# Fitting a nanobody to a SnoaL-like protein

The surface this nanobody covers is a patch of helices and loops on a SnoaL-like domain-containing protein from Actinomycetota. Phenylalanines, valines and a leucine make part of it greasy, while charged side chains lie nearby.

Target sequence: MGSDDVETVRSIYEAFARGDVDAVFAAMVDDIEWDESPGMPYGGVYHGREEIVSKVFGPILTDVDGFTAEPDEILPLGEDRVFAQGRHGGRGARGPVDARFVHLWTVRDGKVTRYQQLADTQRFREAVGR

Starting nanobody: QVQLVESGGGLVQPGGSLRLSCVASGFTYGFSVMNWFRQAPGKEREFVAGVITDEDFPYYADSVKGRFTVSRDDAKNTVYLQMNSLKPEDTGVYYCKRSSLGSRRVLWGQGTQVTVSS

Modelled complex:
């Protein structure tokens, strides 16, 4: 149960790294809750693929060349959550992103129902200049 | 390799319209965006509008919302920028840029000049 959820989350990071957004959302419920740190340029709480793509993924690709989210650790957290910590990479208009993150994933019945990012918002904003 | 070529720029009076094209040649994979940027003389390049190519979801800078429309023709590998109600502050060189998730490679076109002058 816990190890299956970690592998689900790992598969999401792998799909993201290859640009396979269909595979990313296939691992999630349709009404996935996506909570971005308020201090990020993309800060807010979004629901479902359309909002996440339009408010988070698209703007990030606009601001950051070669954007990445690479986990260093992916660990179970209680019964239904997965903890991940790692680093964002890429280059914004003002320099390298190089910002650490924490992601909290809620997984129910093999599908992600909620995602929450805590990030080094200062480094991110300094890199993108906004 | 993938190349981007902009066209459709020109001289137009305030309140006029222009339609820019950005043609991509070559092959790309994965989730990507095609963005329009512009640069006025002596100023930094700024975001104008874009589209998430696989989702056909356009998005706009506040300064152009309601006046500019992005669209795409996948059969021609082309993204369009329809610019209406043009203002002198819209003057600049317009560039298209393609960014793909999972790739470090970013592609820029060479630009097309738009001049809005009375």
């Amino acid at each position: 149960m816990g190890s299956d959820d970690v592998e689900t989350v790992r598969s999401i990071y792998e799909a993201f790294a290859r640009g396979d957004v269909d595979a990313v959302f296939a691992a999630m419920v349709d009404d996935i809750e996506w909570d971005e740190s308020p201090g990020m340029p993309y800060g807010g709480v979004y629901h479902g693929r359309e909002e996440i793509v339009s408010k988070v993924f698209g703007p990030i690709l606009t601001d950051v060349d070669g954007f990445t989210a690479e986990p260093d650790e992916i660990l179970p957290l209680g019964e239904d959550r997965v903890f991940a910590q790692g680093r964002h990479g890429g280059r914004g208009a003002r320099g390298p992103v190089d910002a650490r993150f924490v992601h909290l994933w809620t997984v129910r019945d093999g599908k992600v129902t909620r995602y929450q990012q805590l990030a080094d918002t200062q480094r991110f904003r300094e890199a993108v200049g906004r | 390799q993938v190349q981007l070529v902009e066209s459709g720029g020109g001289l137009v009076q305030p309140g006029g319209s222009l339609r820019l094209s950005c043609v991509a040649s070559g092959f790309t994979y994965g989730f990507s965006v095609m963005n329009w940027f512009r640069q006025a003389p002596g100023k930094e390049r700024e975001f104008v509008a874009g589209v998430i190519t696989d989702e056909d979801f356009p998005y706009y800078a506040d300064s152009v919302k309601g006046r500019f429309t992005v669209s795409r023709d996948d059969a021609k590998n082309t993204v369009y920028l329809q610019m209406n109600s043009l203002k002198p502050e819209d003057t600049g060189v317009y560039y298209c840029k393609r960014s793909s998730l999972g790739s470090r490679r970013v592609l820029w076109g060479q630009g097309t000049q738009v001049t809005v002058s009375s």

Residues are numbered sequentially along each chain, not by an antibody scheme. All structures and outcomes here are computed, and none has been tested experimentally.

The binder starts with all three recognition loops engaged. Phe31 in CDR1 and Leu101 in CDR3 meet the hydrophobic surface around target Leu61, while Ile52 in CDR2 rests against target Val53, Ser54 and Gly58. Each step makes replacements in the parent, the best design so far.

## Step 1: F31T, I52W, E55W

Do these replacements disrupt the binder's association with the target?

Result: Yes, predicted association is severely disrupted, and the parent stays.

The binder gives up Phe31's ring against target Val21, Val53, Phe57 and Leu61, plus Glu55's salt bridge to target Arg49. Two tryptophans may also crowd CDR2, but the variant has no reliable pose to confirm that.

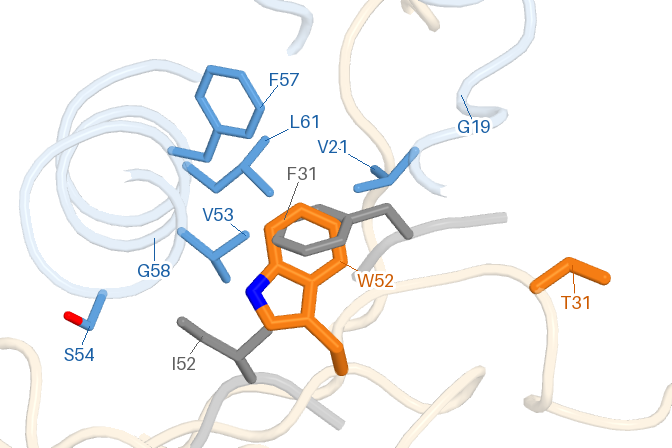
I52W and F31T near target Val21, Val53, Phe57 and Leu61, with old side chains gray, new ones orange and target residues blue. These views use one predicted model apiece and draw its polar contacts as dashes; the text follows the consensus of the predictions, so the two can differ.

## Step 2: D56S, F57G, S103E

What would you expect from these three together?

Result: Expect roughly unchanged binding. The parent is kept.

In CDR2, binder Phe57 loses its packing against target Glu50 and Ser54, which the new Ser56 only brushes. CDR3 position 103 still grazes target Gly66. The ring seems dispensable in this combination.

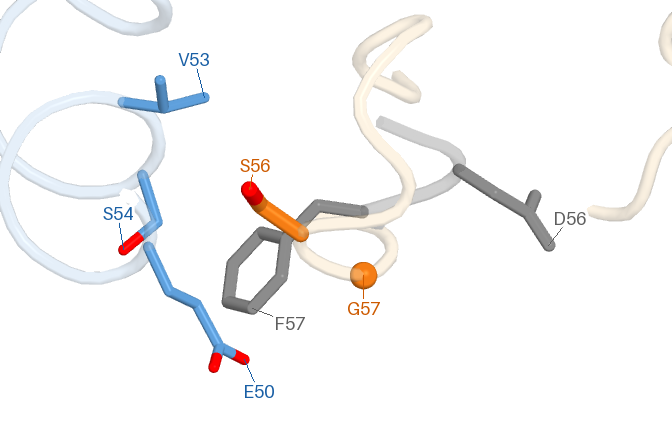
F57G and D56S beside target Glu50, Val53 and Ser54.

## Step 3: I52M, G102F

Could this pair give the binder a tighter hold?

Result: No, the modelled hold is far looser, so both are dropped.

Flexible methionine replaces the branched isoleucine against the target helix, and a large ring replaces a CDR3 glycine that skims target Ala17, Arg18 and Gly19. Either could fit poorly, but the new pose is too uncertain to tell.

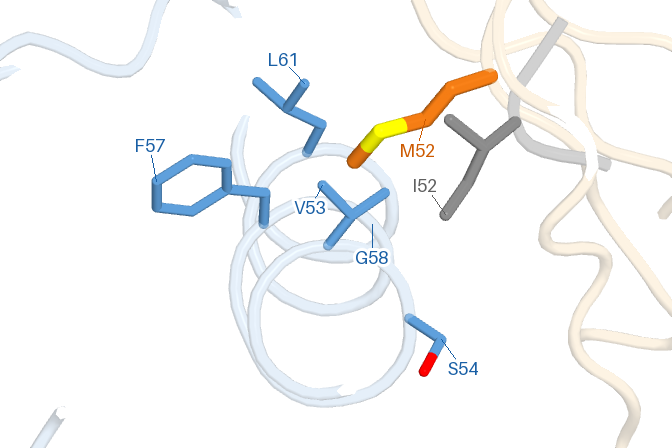
I52M near target Val53, Ser54 and Gly58.

## Step 4: F57S, S99I

What happens to binding if we go with F57S and S99I?

Result: Predicted binding gets much weaker. The parent stays.

Binder Ser57 hardly reaches target Glu50 and Ser54, while Ile99 in CDR3 meets target Leu61 as serine did. Since step 2 tolerates losing the ring, isoleucine's bulk is a suspect, though the contacts do not establish it.

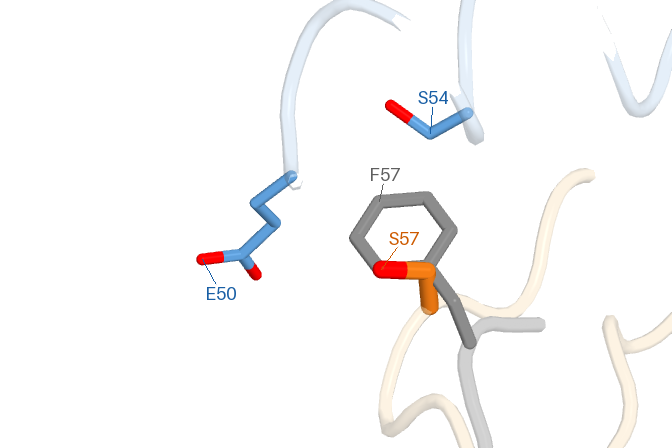
F57S beside target Glu50 and Ser54.

## Step 5: V33L, S103Y

Is this pair an upgrade?

Result: No, it is a large predicted downgrade, and is set aside.

The parent's Val33 in CDR1 sits against target Gly58 and Leu61, where leucine may lack room. Tyr103 also adds bulk near target Gly66. With no trustworthy pose, the cause remains open.

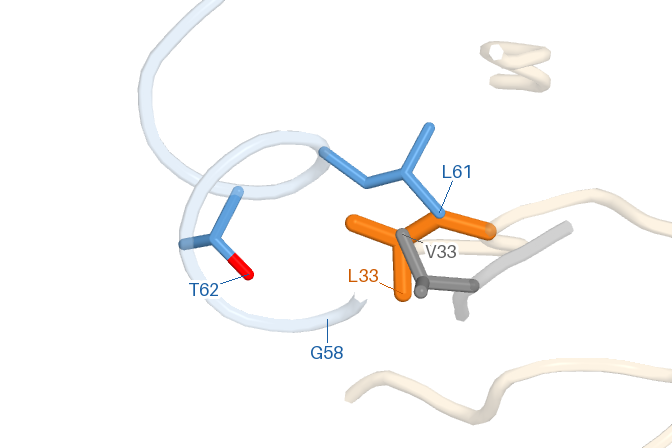
V33L near target Gly58, Leu61 and Thr62.

## Step 6: R105E, V106P

Is this variant a poorer binder than the parent?

Result: No, it is predicted to bind better, and becomes the parent.

Local contacts explain little. CDR3 position 105 has no steady partner before or after, and Pro106 lies against target Asp65 as valine did. Proline may stiffen the loop, and glutamate may suit target Arg91, with which it pairs in later models.

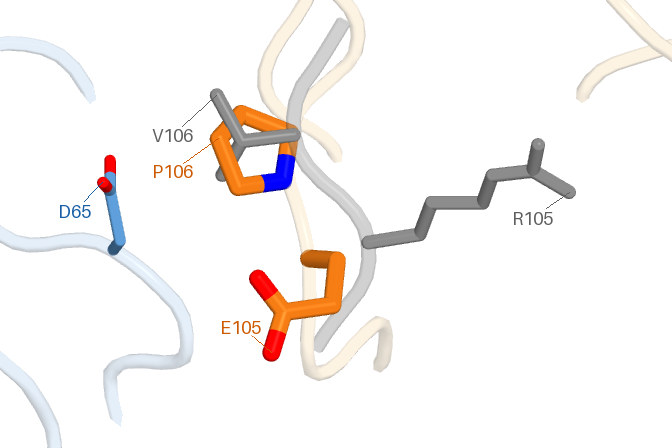
V106P and R105E with target Asp65.

## Step 7: S99T, S103E

Do S99T and S103E disrupt association?

Result: No, modelled association is promoted, and both are carried forward.

Binder Thr99 keeps the contact with target Leu61, and Glu103 still only grazes target Gly66. Elsewhere, binder Phe31 gains packing against target Gly58, and binder Tyr59 against target Thr62. Threonine's extra methyl may fit where isoleucine is too large, but neither replacement is tested alone.

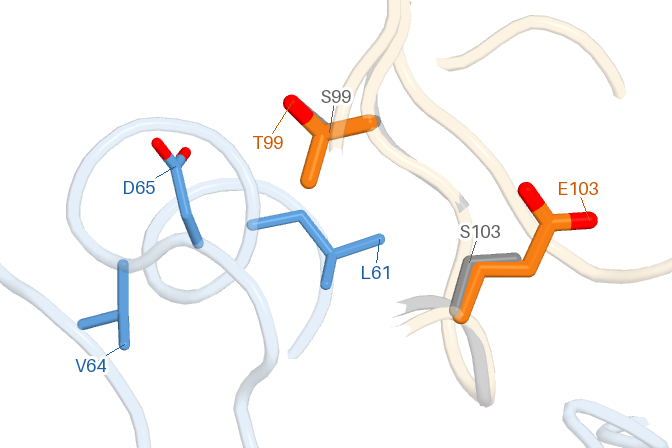
S99T and S103E with target Leu61, Val64 and Asp65.

## Step 8: Y59R, R104S

What would you expect if these two were applied?

Result: Expect about the same binding, so the parent remains.

Binder Arg59 preserves tyrosine's hydrogen bond to target Thr62 and reaches target Pro59, while some packing is lost elsewhere. Ser104 keeps the binder's hydrogen bond to target Arg91, plausibly because it comes from the backbone.

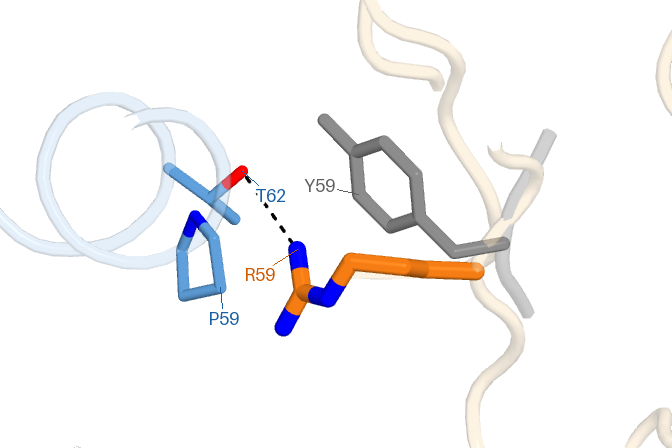
Y59R beside target Pro59 and Thr62.

## Step 9: G30L, D56S

Could G30L and D56S tighten the hold?

Result: No, the computed hold stays similar, and neither is kept.

Leu30 in CDR1 turns a glancing contact with target Gly19 into packing, while binder position 56 still lacks a steady partner. Extra contact here apparently adds little.

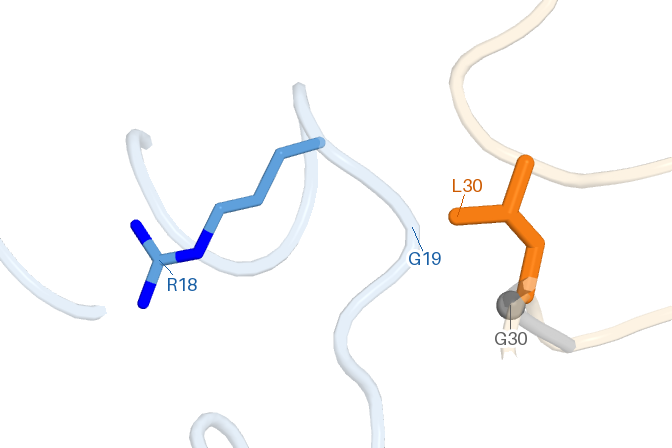
G30L beside target Arg18 and Gly19.

## Step 10: G30L, F57G

What happens if G30L comes with F57G instead?

Result: Predicted binding gets weaker. The parent stays.

Binder Leu30 again meets target Gly19, but Gly57 gives up the ring's contact with target Ser54. Binder Glu55 also loses its salt bridge to target Arg49 and sits near the like-charged target Glu50. In this setting, glycine may let CDR2 slip into a poorer arrangement.

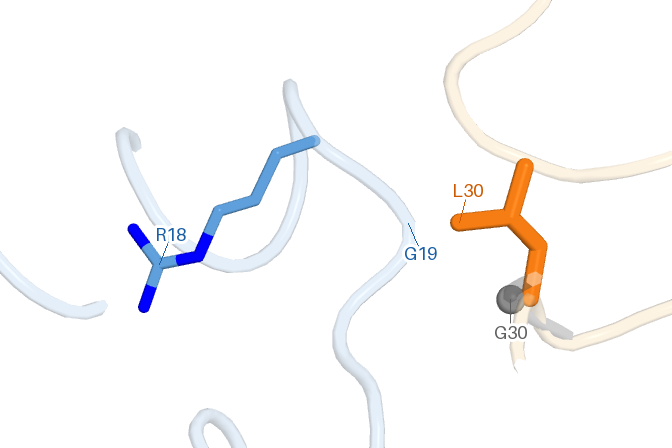
G30L with target Arg18 and Gly19.

## Step 11: F31L, L101S, R104K

Is this trio an upgrade?

Result: No, it is modelled as a steep downgrade, and is discarded.

Binder Leu31 keeps target Leu61 but loses target Val21, Val53 and Phe57. Ser101 only brushes target Phe16 and Leu61, where leucine nestled, and Lys104 lacks the backbone bond to target Arg91. The whole pose shifts, probably because two hydrophobic anchors shrink at once.

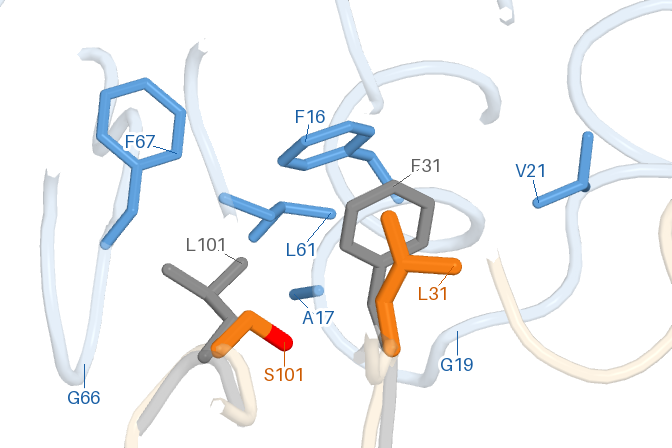
F31L and L101S near target Phe16, Val21 and Leu61, with the old binder laid onto the new pose.

## Step 12: I52V, D56S, F57G

Is this CDR2 variant a poorer binder than the parent?

Result: Yes, it is predicted to be poorer, so the parent holds.

The shorter Val52 barely reaches target Val53 and Gly58, and Gly57 leaves target Ser54. Binder Ser56 moves against the helix, and binder Asp54 takes over target Arg49 from Glu55. These new contacts apparently fail to repay the lost hydrophobic packing.

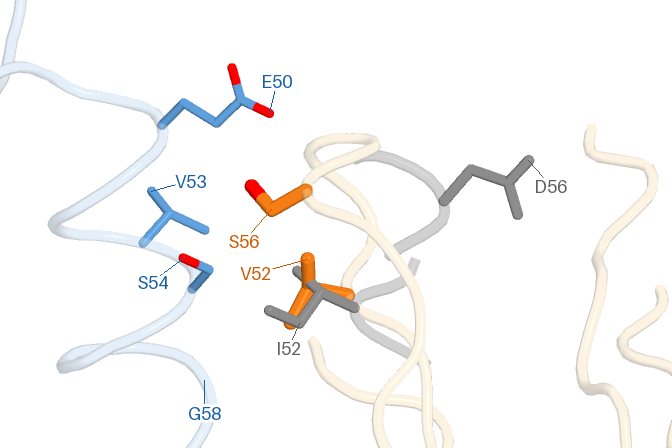
I52V and D56S near target Glu50, Val53, Ser54 and Gly58.

## Step 13: R104Y, P106R

Do these CDR3 replacements disrupt association?

Result: Yes, computed association is badly disrupted, and both are dropped.

Binder Arg106 gains a salt bridge to target Asp65 but brings positive charge near target Arg91. Tyr104 lies against target Gly66, and Arg91 loses both its hydrogen bond from position 104 and its salt bridge with binder Glu105. Those losses, perhaps with proline's rigidity, seem to outweigh the new ion pair.

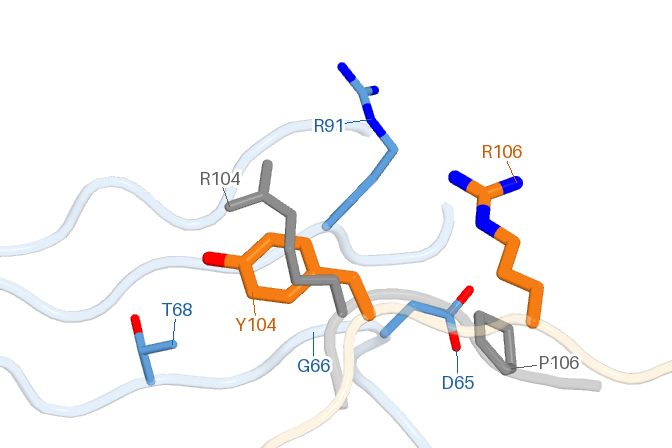
R104Y and P106R near target Asp65, Gly66 and Arg91.

## Step 14: G30A, S100G, G102V

What would you expect from this combination?

Result: Expect much weaker binding. The parent stays.

Binder positions 30 and 100 still only skim the target, while Val102 now presses against target Arg18. The modest contact changes do not explain the drop. Moving glycines may alter CDR3's shape, and step 3 also replaces Gly102 and fares badly.

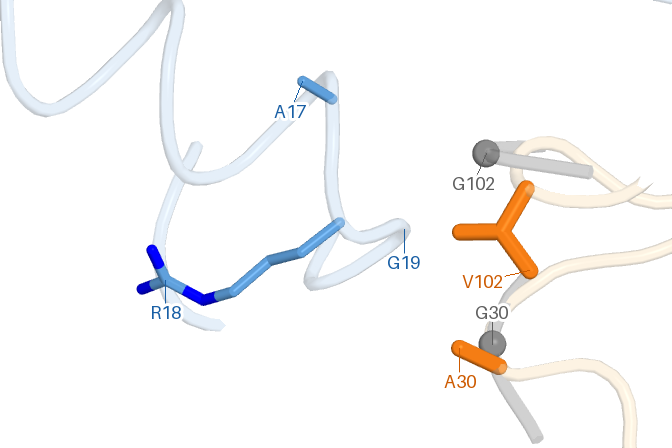
G102V and G30A near target Ala17, Arg18 and Gly19.

## Step 15: S100V, R104D

Could these two give a tighter hold?

Result: No, the predicted hold stays similar, and the parent is retained.

Binder Asp104 keeps the backbone bond to target Arg91, adding a salt bridge to it and a backbone bond with target Gly66. Val100 loses a faint contact with target Leu61. The contacts look favorable and leave the flat outcome unexplained.

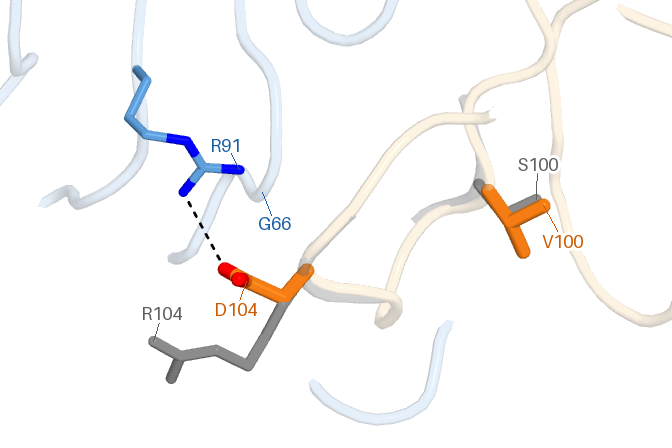
R104D and S100V with target Gly66 and Arg91.

## Step 16: I52L, F57G, P58T

What happens to binding with these CDR2 replacements?

Result: It is predicted to improve, and all three are kept.

Binder Leu52 packs against target Val53 alone, Gly57 just grazes target Ser54, and position 58 still has no steady partner. Binder Tyr59 leaves target Thr62 to lie against target Gly58 and hydrogen-bond to the backbone of Ser54. Adding glycine and removing proline may let the loop resettle, though no single replacement can take credit.

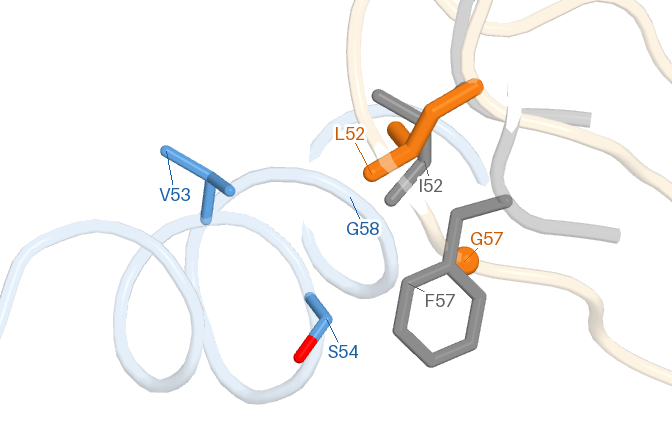
I52L and F57G near target Val53, Ser54 and Gly58.

## The design with I52L, F57G, P58T, S99T, S103E, R105E and V106P

The best design combines steps 6, 7 and 16, and is predicted to bind far better than the start, with a confidently modelled interface.

Final sequence: QVQLVESGGGLVQPGGSLRLSCVASGFTYGFSVMNWFRQAPGKEREFVAGVLTDEDGTYYADSVKGRFTVSRDDAKNTVYLQMNSLKPEDTGVYYCKRTSLGEREPLWGQGTQVTVSS

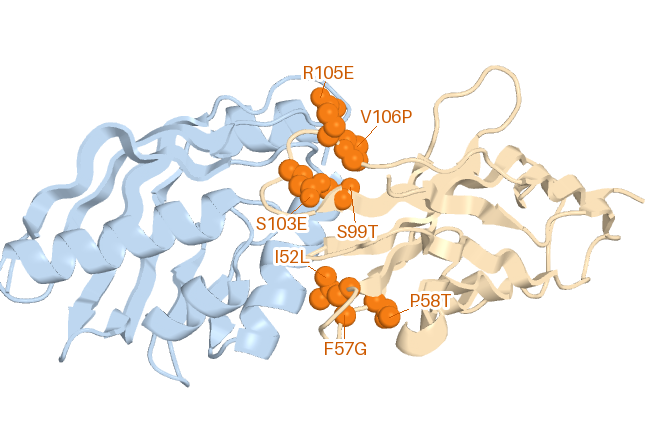
The final complex, with the target pale blue, the binder pale orange and side chains that differ from the start as orange spheres.

## What this target wants from a binder

The predictions favor large hydrophobic anchors: binder Phe31 against target Val21, Val53, Phe57 and Leu61, and binder Leu101 against target Phe16 and Leu61. Beside them, they favor compact side chains, Val33 and Thr99.

Polar partners complete the interface. Binder Asn35 hydrogen-bonds to target Thr62, and binder Glu44, Glu55, Lys97 and Glu105 pair with target Arg94, Arg49, Asp65 and Arg91, respectively. Proline suits binder position 106, and isoleucine or leucine suits 52. Glycine at binder position 57 appears in better, similar and worse variants, so it must be judged with its neighbors.

Because the replacements come in groups, the warnings are inferences. The predictions favor designs that avoid shrinking both anchors, crowding binder positions 33 and 99, replacing binder Gly102, or trading the bonds to target Arg91 for more positive charge.